The target was an SCP domain-containing protein from Volvocaceae.

Target sequence: MAPGCADVSAALDKHNFYRTRHQAPSMTWSSTLQASAQAWANTLASEGCGLRHSGAGENLYAASTSGSSITANCTSATTAWYNEVAAYKFTDTPWTDNQPFSKIGHFTQVVWKASVQLGCGAATATTYSGWKCVAIACHYSPPGNLAYDSSFYANVLPPLARVVM

Starting binder sequence: MRTFKFYTKNGSPLYVTVEDDGDLTIALSDDDFEKAIKDVEEDGRLVLPSDESVRDALDEILSKSRRLKAVYEDDDGNIVLELKK

Here is the predicted structure of the unmutated complex.
Amino acid sequence: MAPGCADVSAALDKHNFYRTRHQAPSMTWSSTLQASAQAWANTLASEGCGLRHSGAGENLYAASTSGSSITANCTSATTAWYNEVAAYKFTDTPWTDNQPFSKIGHFTQVVWKASVQLGCGAATATTYSGWKCVAIACHYSPPGNLAYDSSFYANVLPPLARVVM
Amino acid sequence: MRTFKFYTKNGSPLYVTVEDDGDLTIALSDDDFEKAIKDVEEDGRLVLPSDESVRDALDEILSKSRRLKAVYEDDDGNIVLELKK
């Protein structure tokens, strides 16, 4: 079964909400990236929803529930990816200062300034024990997370400060 | 429903949600997900490093879930979530 994201337009909107916060241009949806992300999500779900990357410019998310069903909620994936911002250090040498990369690399792709297209896919499976799982993939073009201080400095901008009066 | 944030041994966030009906949902964004789910499926337990920020919530997790039979810290200091069959 390969139902796709239950919430495609909301997933794009959630990305763009976070991107505006970080001074990154809004992305547009790509049916080509959606197709590649969907094919990868199908593969991951067929393997039991374990996560492994297909390539660069990719965020992955998996969930498993003891309940009777699971929703392919790509906005929940986007929120989980963005929440890594809490661990991110906005410094002059951000690649060097934000190790291990696994703690923050999903956030940096979400807000990566140079990435301009997004497509996501999702697929569900039932595990042998009867748990329901979902694998979610989003693909980004151009791919972010180029492993250099200069690239992170230029592409992962601090959030805009807001004054609440 | 209520979501509790844990960390894997590798430092990645792992989320455990106790749904309104007491079911559990486990979510993760890195390759530790397969191990976590395999442990639940094969051993009936999720073992996570100790984290003082969730210690006060362990009784709440146990009381709200219909899928957990025990939540405790083991002799090595790990948090253990044991599932009912």
């Amino acid at each position: 079964m390969a139902p796709g994201c239950a919430d495609v337009s909301a997933a794009l909107d959630k990305h763009n909400f976070y991107r505006t916060r970080h001074q990154a241009p809004s992305m547009t949806w790509s049916s080509t990236l959606q197709a590649s992300a969907q094919a990868w999500a199908n593969t991951l779900a067929s393997e039991g929803c374990g996560l492994r990357h297909s390539g660069a410019g990719e965020n992955l998310y998996a969930a498993s529930t003891s309940g009777s069903s699971i929703t392919a909620n790509c906005t929940s994936a986007t929120t989980a990816w963005y929440n890594e911002v809490a661990a991110y250090k906005f410094t002059d040498t951000p690649w060097t200062d934000n190790q291990p990369f696994s703690k923050i690399g999903h956030f940096t792709q979400v807000v990566w300034k140079a990435s301009v297209q997004l497509g996501c896919g999702a697929a569900t499976a039932t595990t042998y024990s009867g748990w329901k799982c979902v694998a979610i993939a989003c693909h980004y073009s151009p791919p972010g997370n180029l492993a250099y201080d200069s690239s992170f400095y230029a592409n992962v901008l601090p959030p805009l400060a807001r004054v609440v009066m | 429903m209520r979501t509790f944030k844990f960390y894997t041994k590798n430092g990645s966030p792992l989320y455990v949600t106790v749904e309104d009906d007491g079911d559990l949902t486990i979510a993760l964004s890195d390759d530790d997900f397969e191990k976590a789910i395999k442990d639940v499926e094969e051993d009936g337990r999720l073992v996570l490093p100790s984290d003082e920020s969730v210690r006060d919530a362990l009784d709440e997790i146990l009381s709200k879930s219909r899928r957990l039979k025990a939540v405790y810290e083991d002799d090595d200091g790990n948090i253990v979530l044991e599932l009912k069959k």

All structures and binding effects described here were predicted by computation, and none was measured.

Design 1 introduced Glu42Asp into the first helix of the starting binder, which served as the initial template. Glu42 had no lasting contact with the target. Predicted binding was essentially unchanged, and the mutation was not kept. The shorter Asp42 hydrogen-bonded to target Tyr128, and binder Arg67 added a hydrogen bond to target Ser66, but these brought no evident benefit.

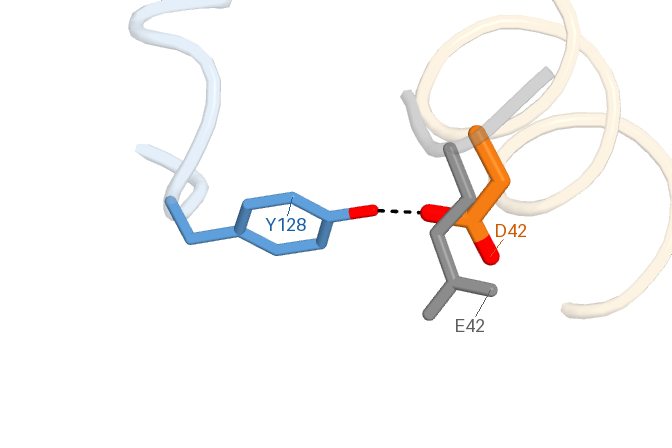
Glu42Asp beside target Tyr128, with the old side chain in gray, the new one in orange and the target in blue, as in all close-ups. Throughout, dashed lines are the polar contacts of just the one model drawn; the text goes by what most predictions agree on, which may be fewer bonds.

Design 2 combined Thr8Ser + Leu24Ile + Ser29Gly. Thr8, in strand 1, did not consistently engage the target. Leu24, in strand 3, hydrogen-bonded through its backbone to target Thr65 and Ser66, while Ser29, in the following loop, rested against target His106 and made a backbone hydrogen bond to it. The result was a large predicted loss. The binder could not be placed reliably on the target, and no single mutation could be blamed.

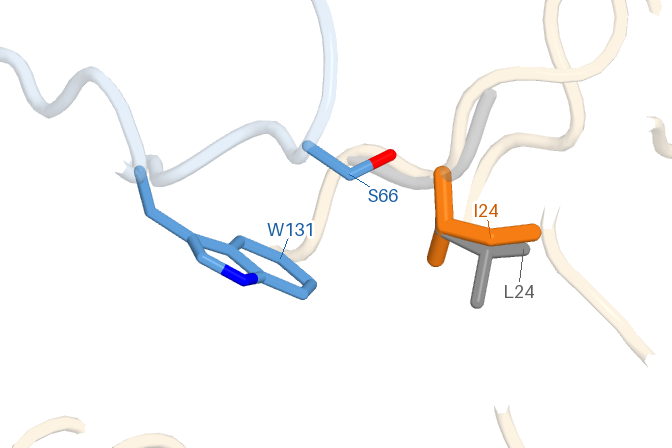
Leu24Ile with target Ser66 and Trp131.

Design 3 carried only Ser29Lys, at the loop position next to target His106. It underperformed in silico and gave no dependable binding geometry. A long, charged side chain may have been hard to accommodate so close to the target surface.

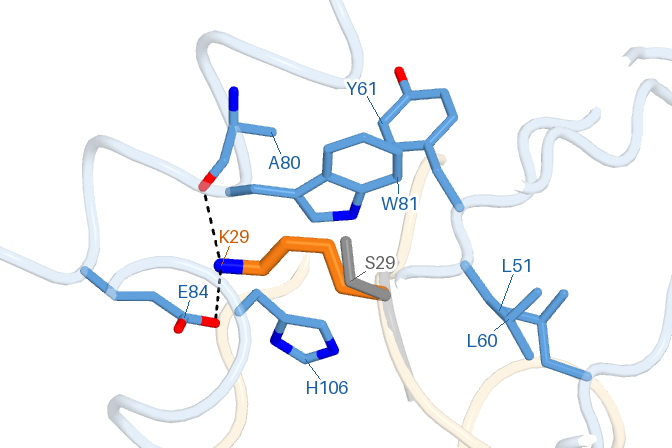
Ser29Lys among target residues including Tyr61, Trp81, Glu84 and His106.

In design 4, Leu24Ala shortened the residue whose backbone bonded to target Thr65 and Ser66. This binder was predicted to bind far more weakly, and its placement was uncertain. Since alanine can make the same backbone bonds, the leucine side chain probably mattered indirectly, perhaps by holding strand 3 in position.

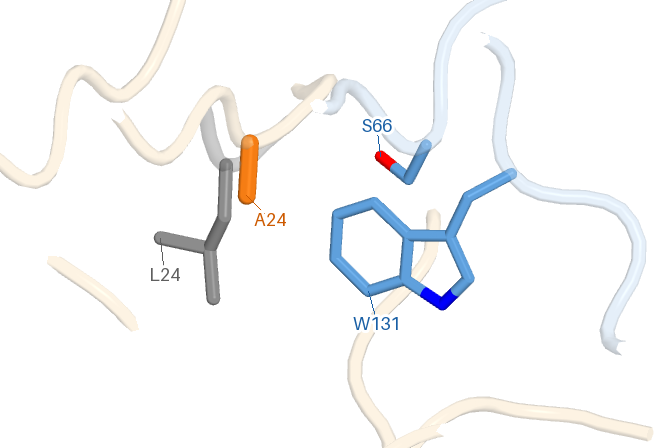
Leu24Ala near target Ser66 and Trp131.

Design 5 made the mutation Ile37Met in helix 1, where isoleucine lay against target Ser64. It outperformed the template in silico and replaced it. Met37 kept the Ser64 contact and also reached target Trp131, while binder Glu41 settled against target Tyr128. The longer, unbranched methionine likely extended the nonpolar cover over the tryptophan ring.

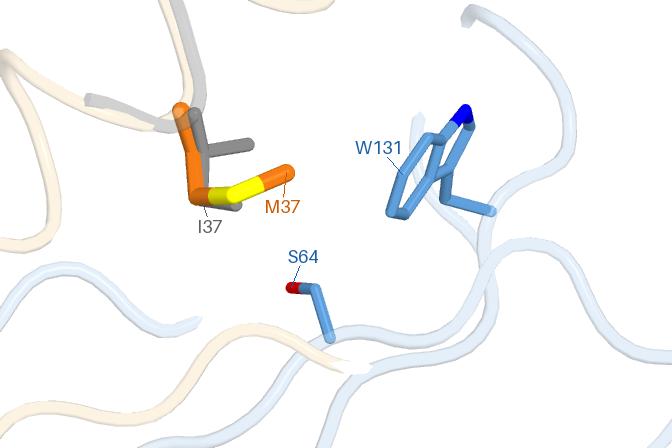
Ile37Met with target Ser64 and Trp131.

Design 6 added Leu24Phe to the Met37 template, again at the strand residue bonded to target Thr65 and Ser66. A large predicted loss followed, with no trustworthy model of the complex. Taken with the alanine result, this suggested that the position had little tolerance for either a smaller or a larger side chain.

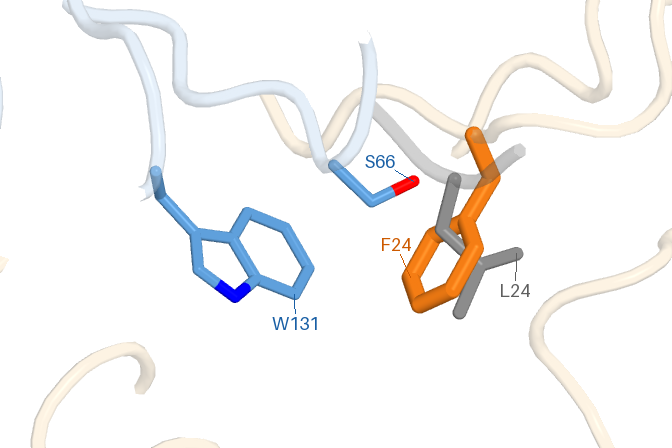
Leu24Phe beside target Ser66 and Trp131.

Design 7 tested Ala27Met in strand 3, where the alanine sat against target Tyr61 and Ala63. It was predicted to bind much worse and could not be positioned with confidence. A methyl group plausibly filled the available space, so that methionine would have pushed the paired binder and target strands apart.

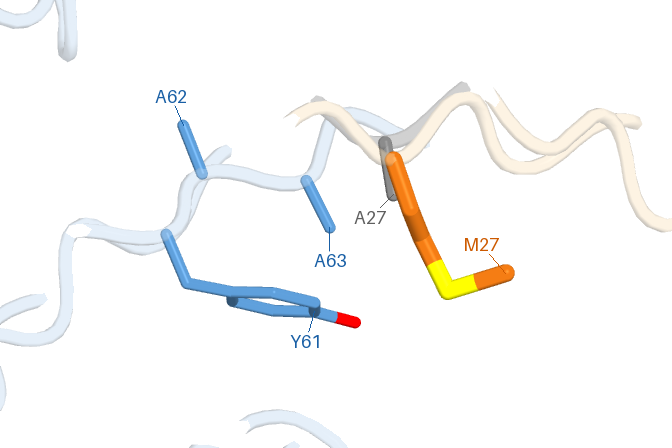
Ala27Met with target Tyr61, Ala62 and Ala63.

Design 8 brought together Tyr15Arg + Leu24Asp + Ser29Ala. In the template, Tyr15 of strand 2 touched target Ala80, Leu24 bonded to target Thr65 and Ser66, and Ser29 hydrogen-bonded to target Trp81 as well as His106. The combination underperformed heavily in silico, leaving no reliable interface to inspect. A charge in place of Leu24 was a plausible cause, but its effect could not be separated from the others.

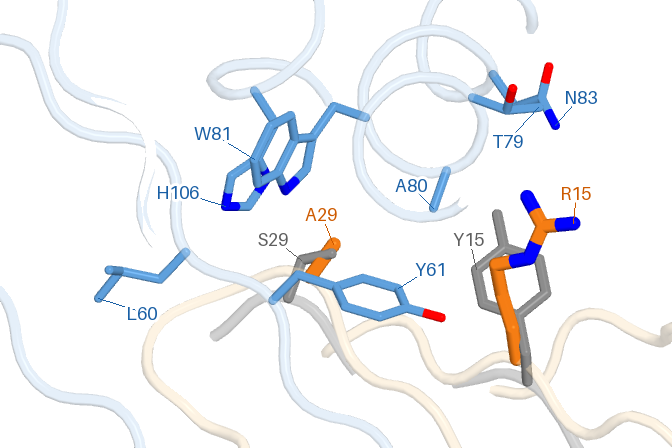
Ser29Ala and Tyr15Arg with target residues including Ala80, Trp81, Asn83 and His106.

In design 9, Phe33Trp enlarged a helix 1 ring that lay over target Cys49, Ala62, Ala63 and Ser64. The mutant was predicted to bind more weakly. Trp33 hydrogen-bonded to the Cys49 backbone and added contacts with target Gly50 and Leu51, but binder Met37, Val40 and Leu83 all lost touch with target Trp131. The bigger ring may have shifted the binder, trading a hydrophobic cluster for local contacts.

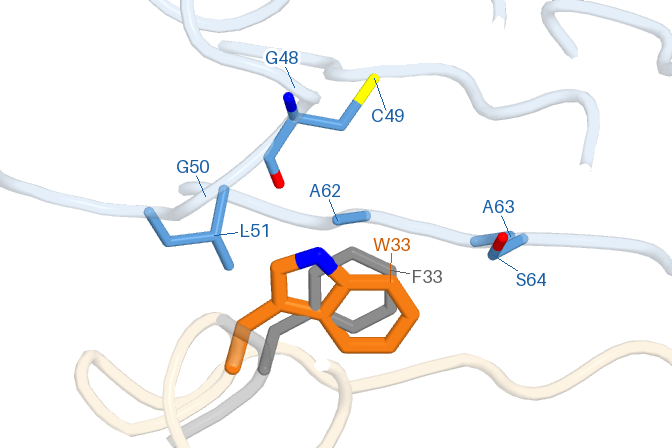
Phe33Trp with target Gly48 to Leu51 and Ala62 to Ser64.

Design 10 consisted of Ser29Leu + Glu42Ile + Arg67Leu. Ser29 bonded to target Trp81 and His106, Glu42 grazed target Tyr128, and the loop residue Arg67 lay against target Ser66 and bonded to its backbone. The predicted loss was large. Leu29 contacted target Tyr61, Ala80 and Trp81 but gave up the Trp81 hydrogen bond, Ile42 only brushed target Trp131, and Leu67 disengaged. Despite some new contacts elsewhere, binder Phe33 left target Cys49, Ala62 and Ala63. Those losses and the one at Ser66 probably outweighed the additions, though no one mutation could be singled out.

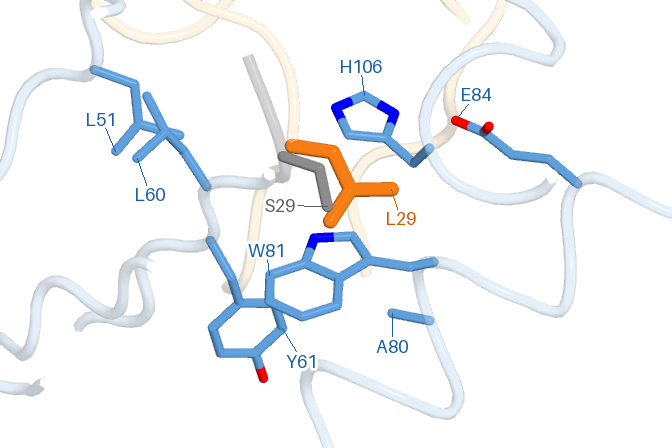
Ser29Leu among target residues including Tyr61, Ala80, Trp81 and His106.

Design 11 made the conservative mutation Arg45Lys in strand 4, where arginine had no persistent target contact. It was predicted to bind worse. Lysine made no such contact either, yet binder Glu41 lost its interactions with target Tyr128 and Ser129, and binder Leu83 left target Trp131. The local contacts did not explain these distant changes.

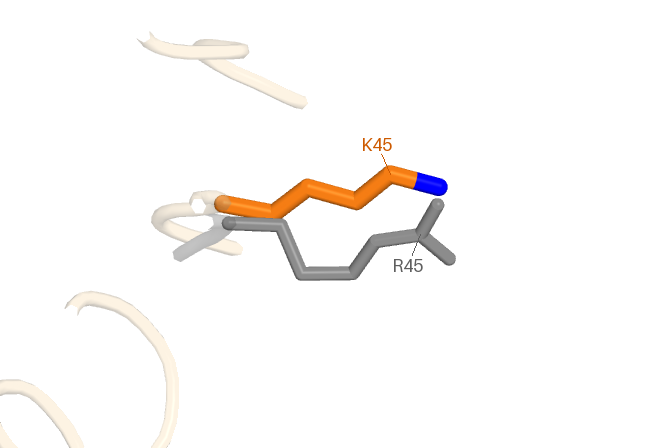
Arg45Lys, with no target residue close enough to be drawn.

Design 12 placed Asn10Tyr in a binder loop that just skimmed target Ser102. This gave a predicted loss. Tyr10 made the same marginal contact, while binder Glu41 lost its bond to target Ser129 and binder Leu83 came off target Trp131. The ring gained no new partner, and its link to the losses was unclear.

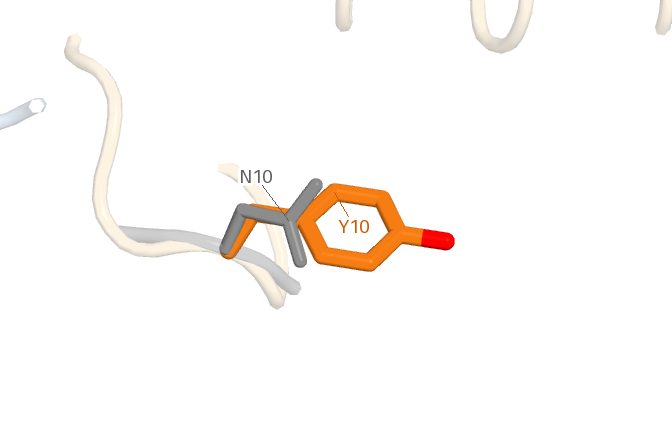
Asn10Tyr, with no target residue within drawing range.

Design 13 tested Leu28Phe in strand 3, at a residue whose backbone paired with that of target Ala62. It underperformed the template in silico. The backbone bond survived, but binder Glu41 lost target Tyr128 and Ser129, and binder Leu83 lost target Trp131. The extra bulk may have altered how the binder seated.

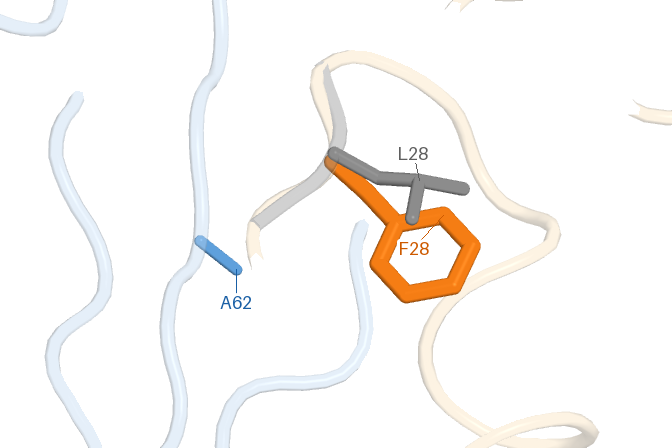
Leu28Phe beside target Ala62.

Design 14, Leu28Gly, removed the side chain from the same partner of target Ala62. It produced a large predicted gain and became the template. Gly28 kept the backbone bond, binder Phe33 met target Leu51, and binder Glu34 hydrogen-bonded to the Leu51 backbone. In exchange, Phe33 left target Cys49 and Ser64, and binder Glu41 lost its bond to target Thr127. The order of glycine, then leucine, then phenylalanine suggested that less bulk let the strand and adjoining helix settle more comfortably, perhaps helped by glycine's backbone freedom.

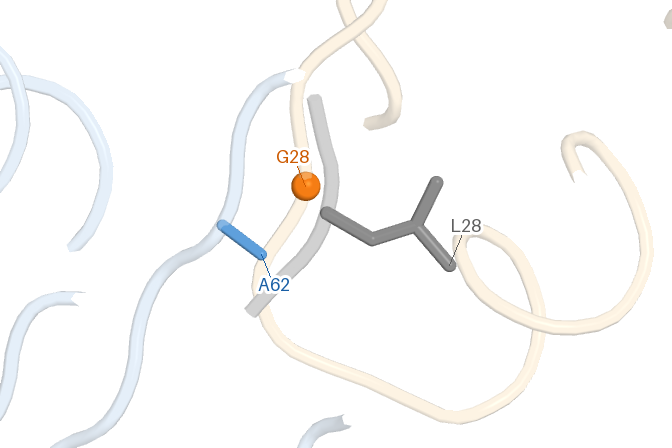
Leu28Gly beside target Ala62.

Design 15 added Ser29Pro + Asp30Gly + Glu42Asp. In the Gly28 template, Ser29 hydrogen-bonded to target Leu60, Trp81 and His106, its loop neighbor Asp30 lightly touched target Leu51 and Ser102, and Glu42 had no stable target partner. The design was predicted to bind more tightly, and all three mutations entered the template. Pro29 lay against His106 without serine's hydrogen bonds, Gly30 grazed Leu51, and Asp42 bonded to target Tyr128. Binder Glu41 regained bonds to target Thr127 and Ser129, while binder Phe33 and Glu34 released Leu51. Proline and glycine may have favored a suitable turn into the helix. Glu42Asp alone had been neutral, but on a different template, so the credit could not be divided.

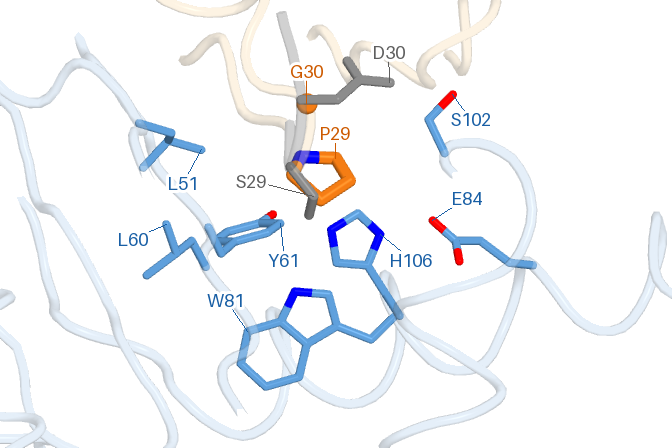
Ser29Pro and Asp30Gly with target residues including Leu51, Trp81, Ser102 and His106.

Design 16 combined Pro13Leu + Leu24Ile + Asp31Glu. Pro13, in strand 2, had no regular target contact, Leu24 still bonded to target Thr65 and Ser66, and the loop residue Asp31 just reached target Leu51. The outcome was a predicted loss. Leu13 touched target Asn83, Ile24 kept the backbone bonds and met target Trp131, and Glu31 made no lasting contact. Binder Glu41 no longer lay against target Thr127 and Trp131, and binder Asp42 lost its bond to target Tyr128. Loosening this end of the helix may have cost more than the new contacts returned.

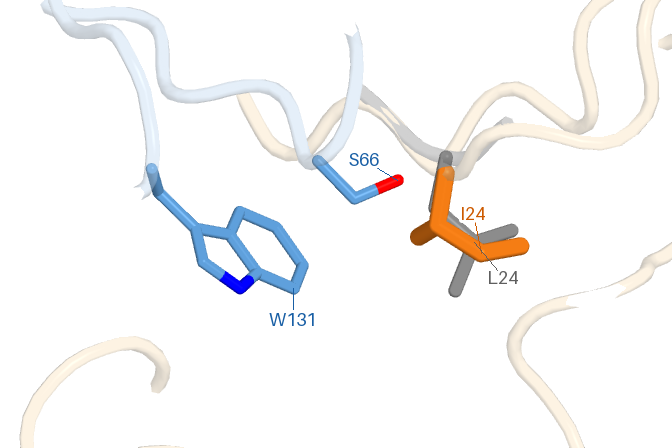
Leu24Ile near target Ser66 and Trp131.

Design 17 tested Pro13Leu alone, replacing the proline that stood clear of the target. It was predicted to bind worse than the template. Leu13 contacted target Asn83 and Glu84, binder Tyr15 bonded to Asn83, and binder Phe33 met target Leu51 and Ser64. However, binder Glu41 lost interactions with target Thr127, Ser129 and Trp131. This mutation could therefore have accounted for the loss in design 16, possibly by tilting the binder away from those residues.

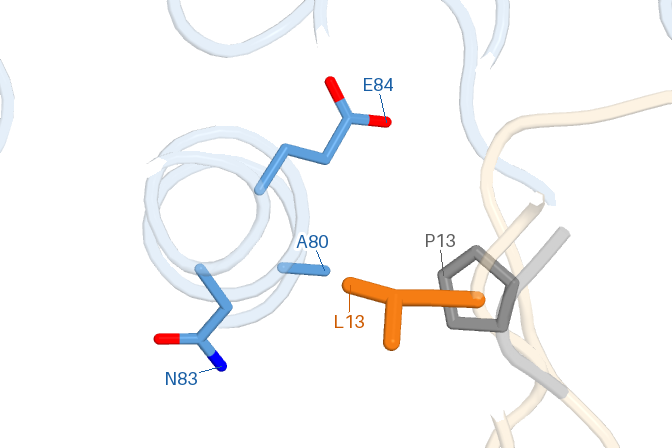
Pro13Leu with target Ala80, Asn83 and Glu84.

The best overall was design 15, which carried Leu28Gly + Ser29Pro + Asp30Gly + Ile37Met + Glu42Asp. It was predicted to bind far better than the starting binder, and its interface was modelled with confidence.

Final binder sequence: MRTFKFYTKNGSPLYVTVEDDGDLTIAGPGDDFEKAMKDVEDDGRLVLPSDESVRDALDEILSKSRRLKAVYEDDDGNIVLELKK

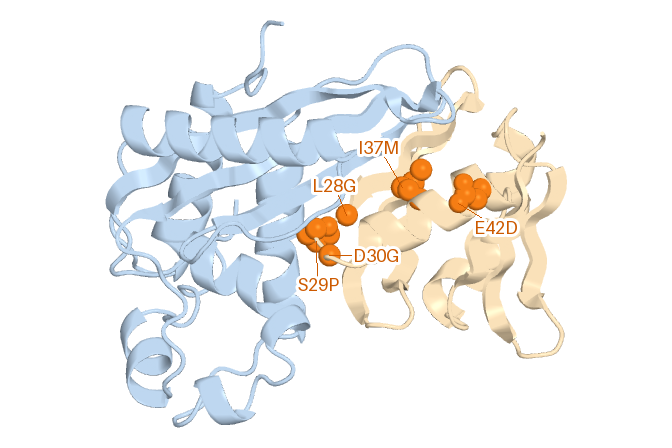
The whole final complex, with the target in pale blue, the binder in pale orange and the side chains that differ from the start as orange spheres.

The predictions favored a binder whose strand 3 paired with the target backbone, joining binder Leu24, Ile26 and Gly28 to target Ser66, Ser64 and Ala62. Along this binder strand they preferred leucine at 24, a small alanine at 27 and glycine at 28, followed by a compact loop, for which Pro29 and Gly30 did well alongside Asp42. The binder's polar Asp23, Thr25 and Arg67 secured target Thr65 and Ser66. Its nonpolar Ile26, Met37, Val40 and Leu83 gathered around target Trp131, its Phe33 covered target Ala62 and Ala63, and its acidic Glu41 and Asp42 bonded to target Thr127, Tyr128 and Ser129.

The predictions disfavored alanine or phenylalanine at binder position 24, added bulk at 27, 28 or 33, and lysine at 29. Even the peripheral mutations at 10, 13 and 45 carried a computed cost. Additional contacts did not by themselves improve predicted binding, and designs that loosened the packing around target Trp131 repeatedly underperformed in silico.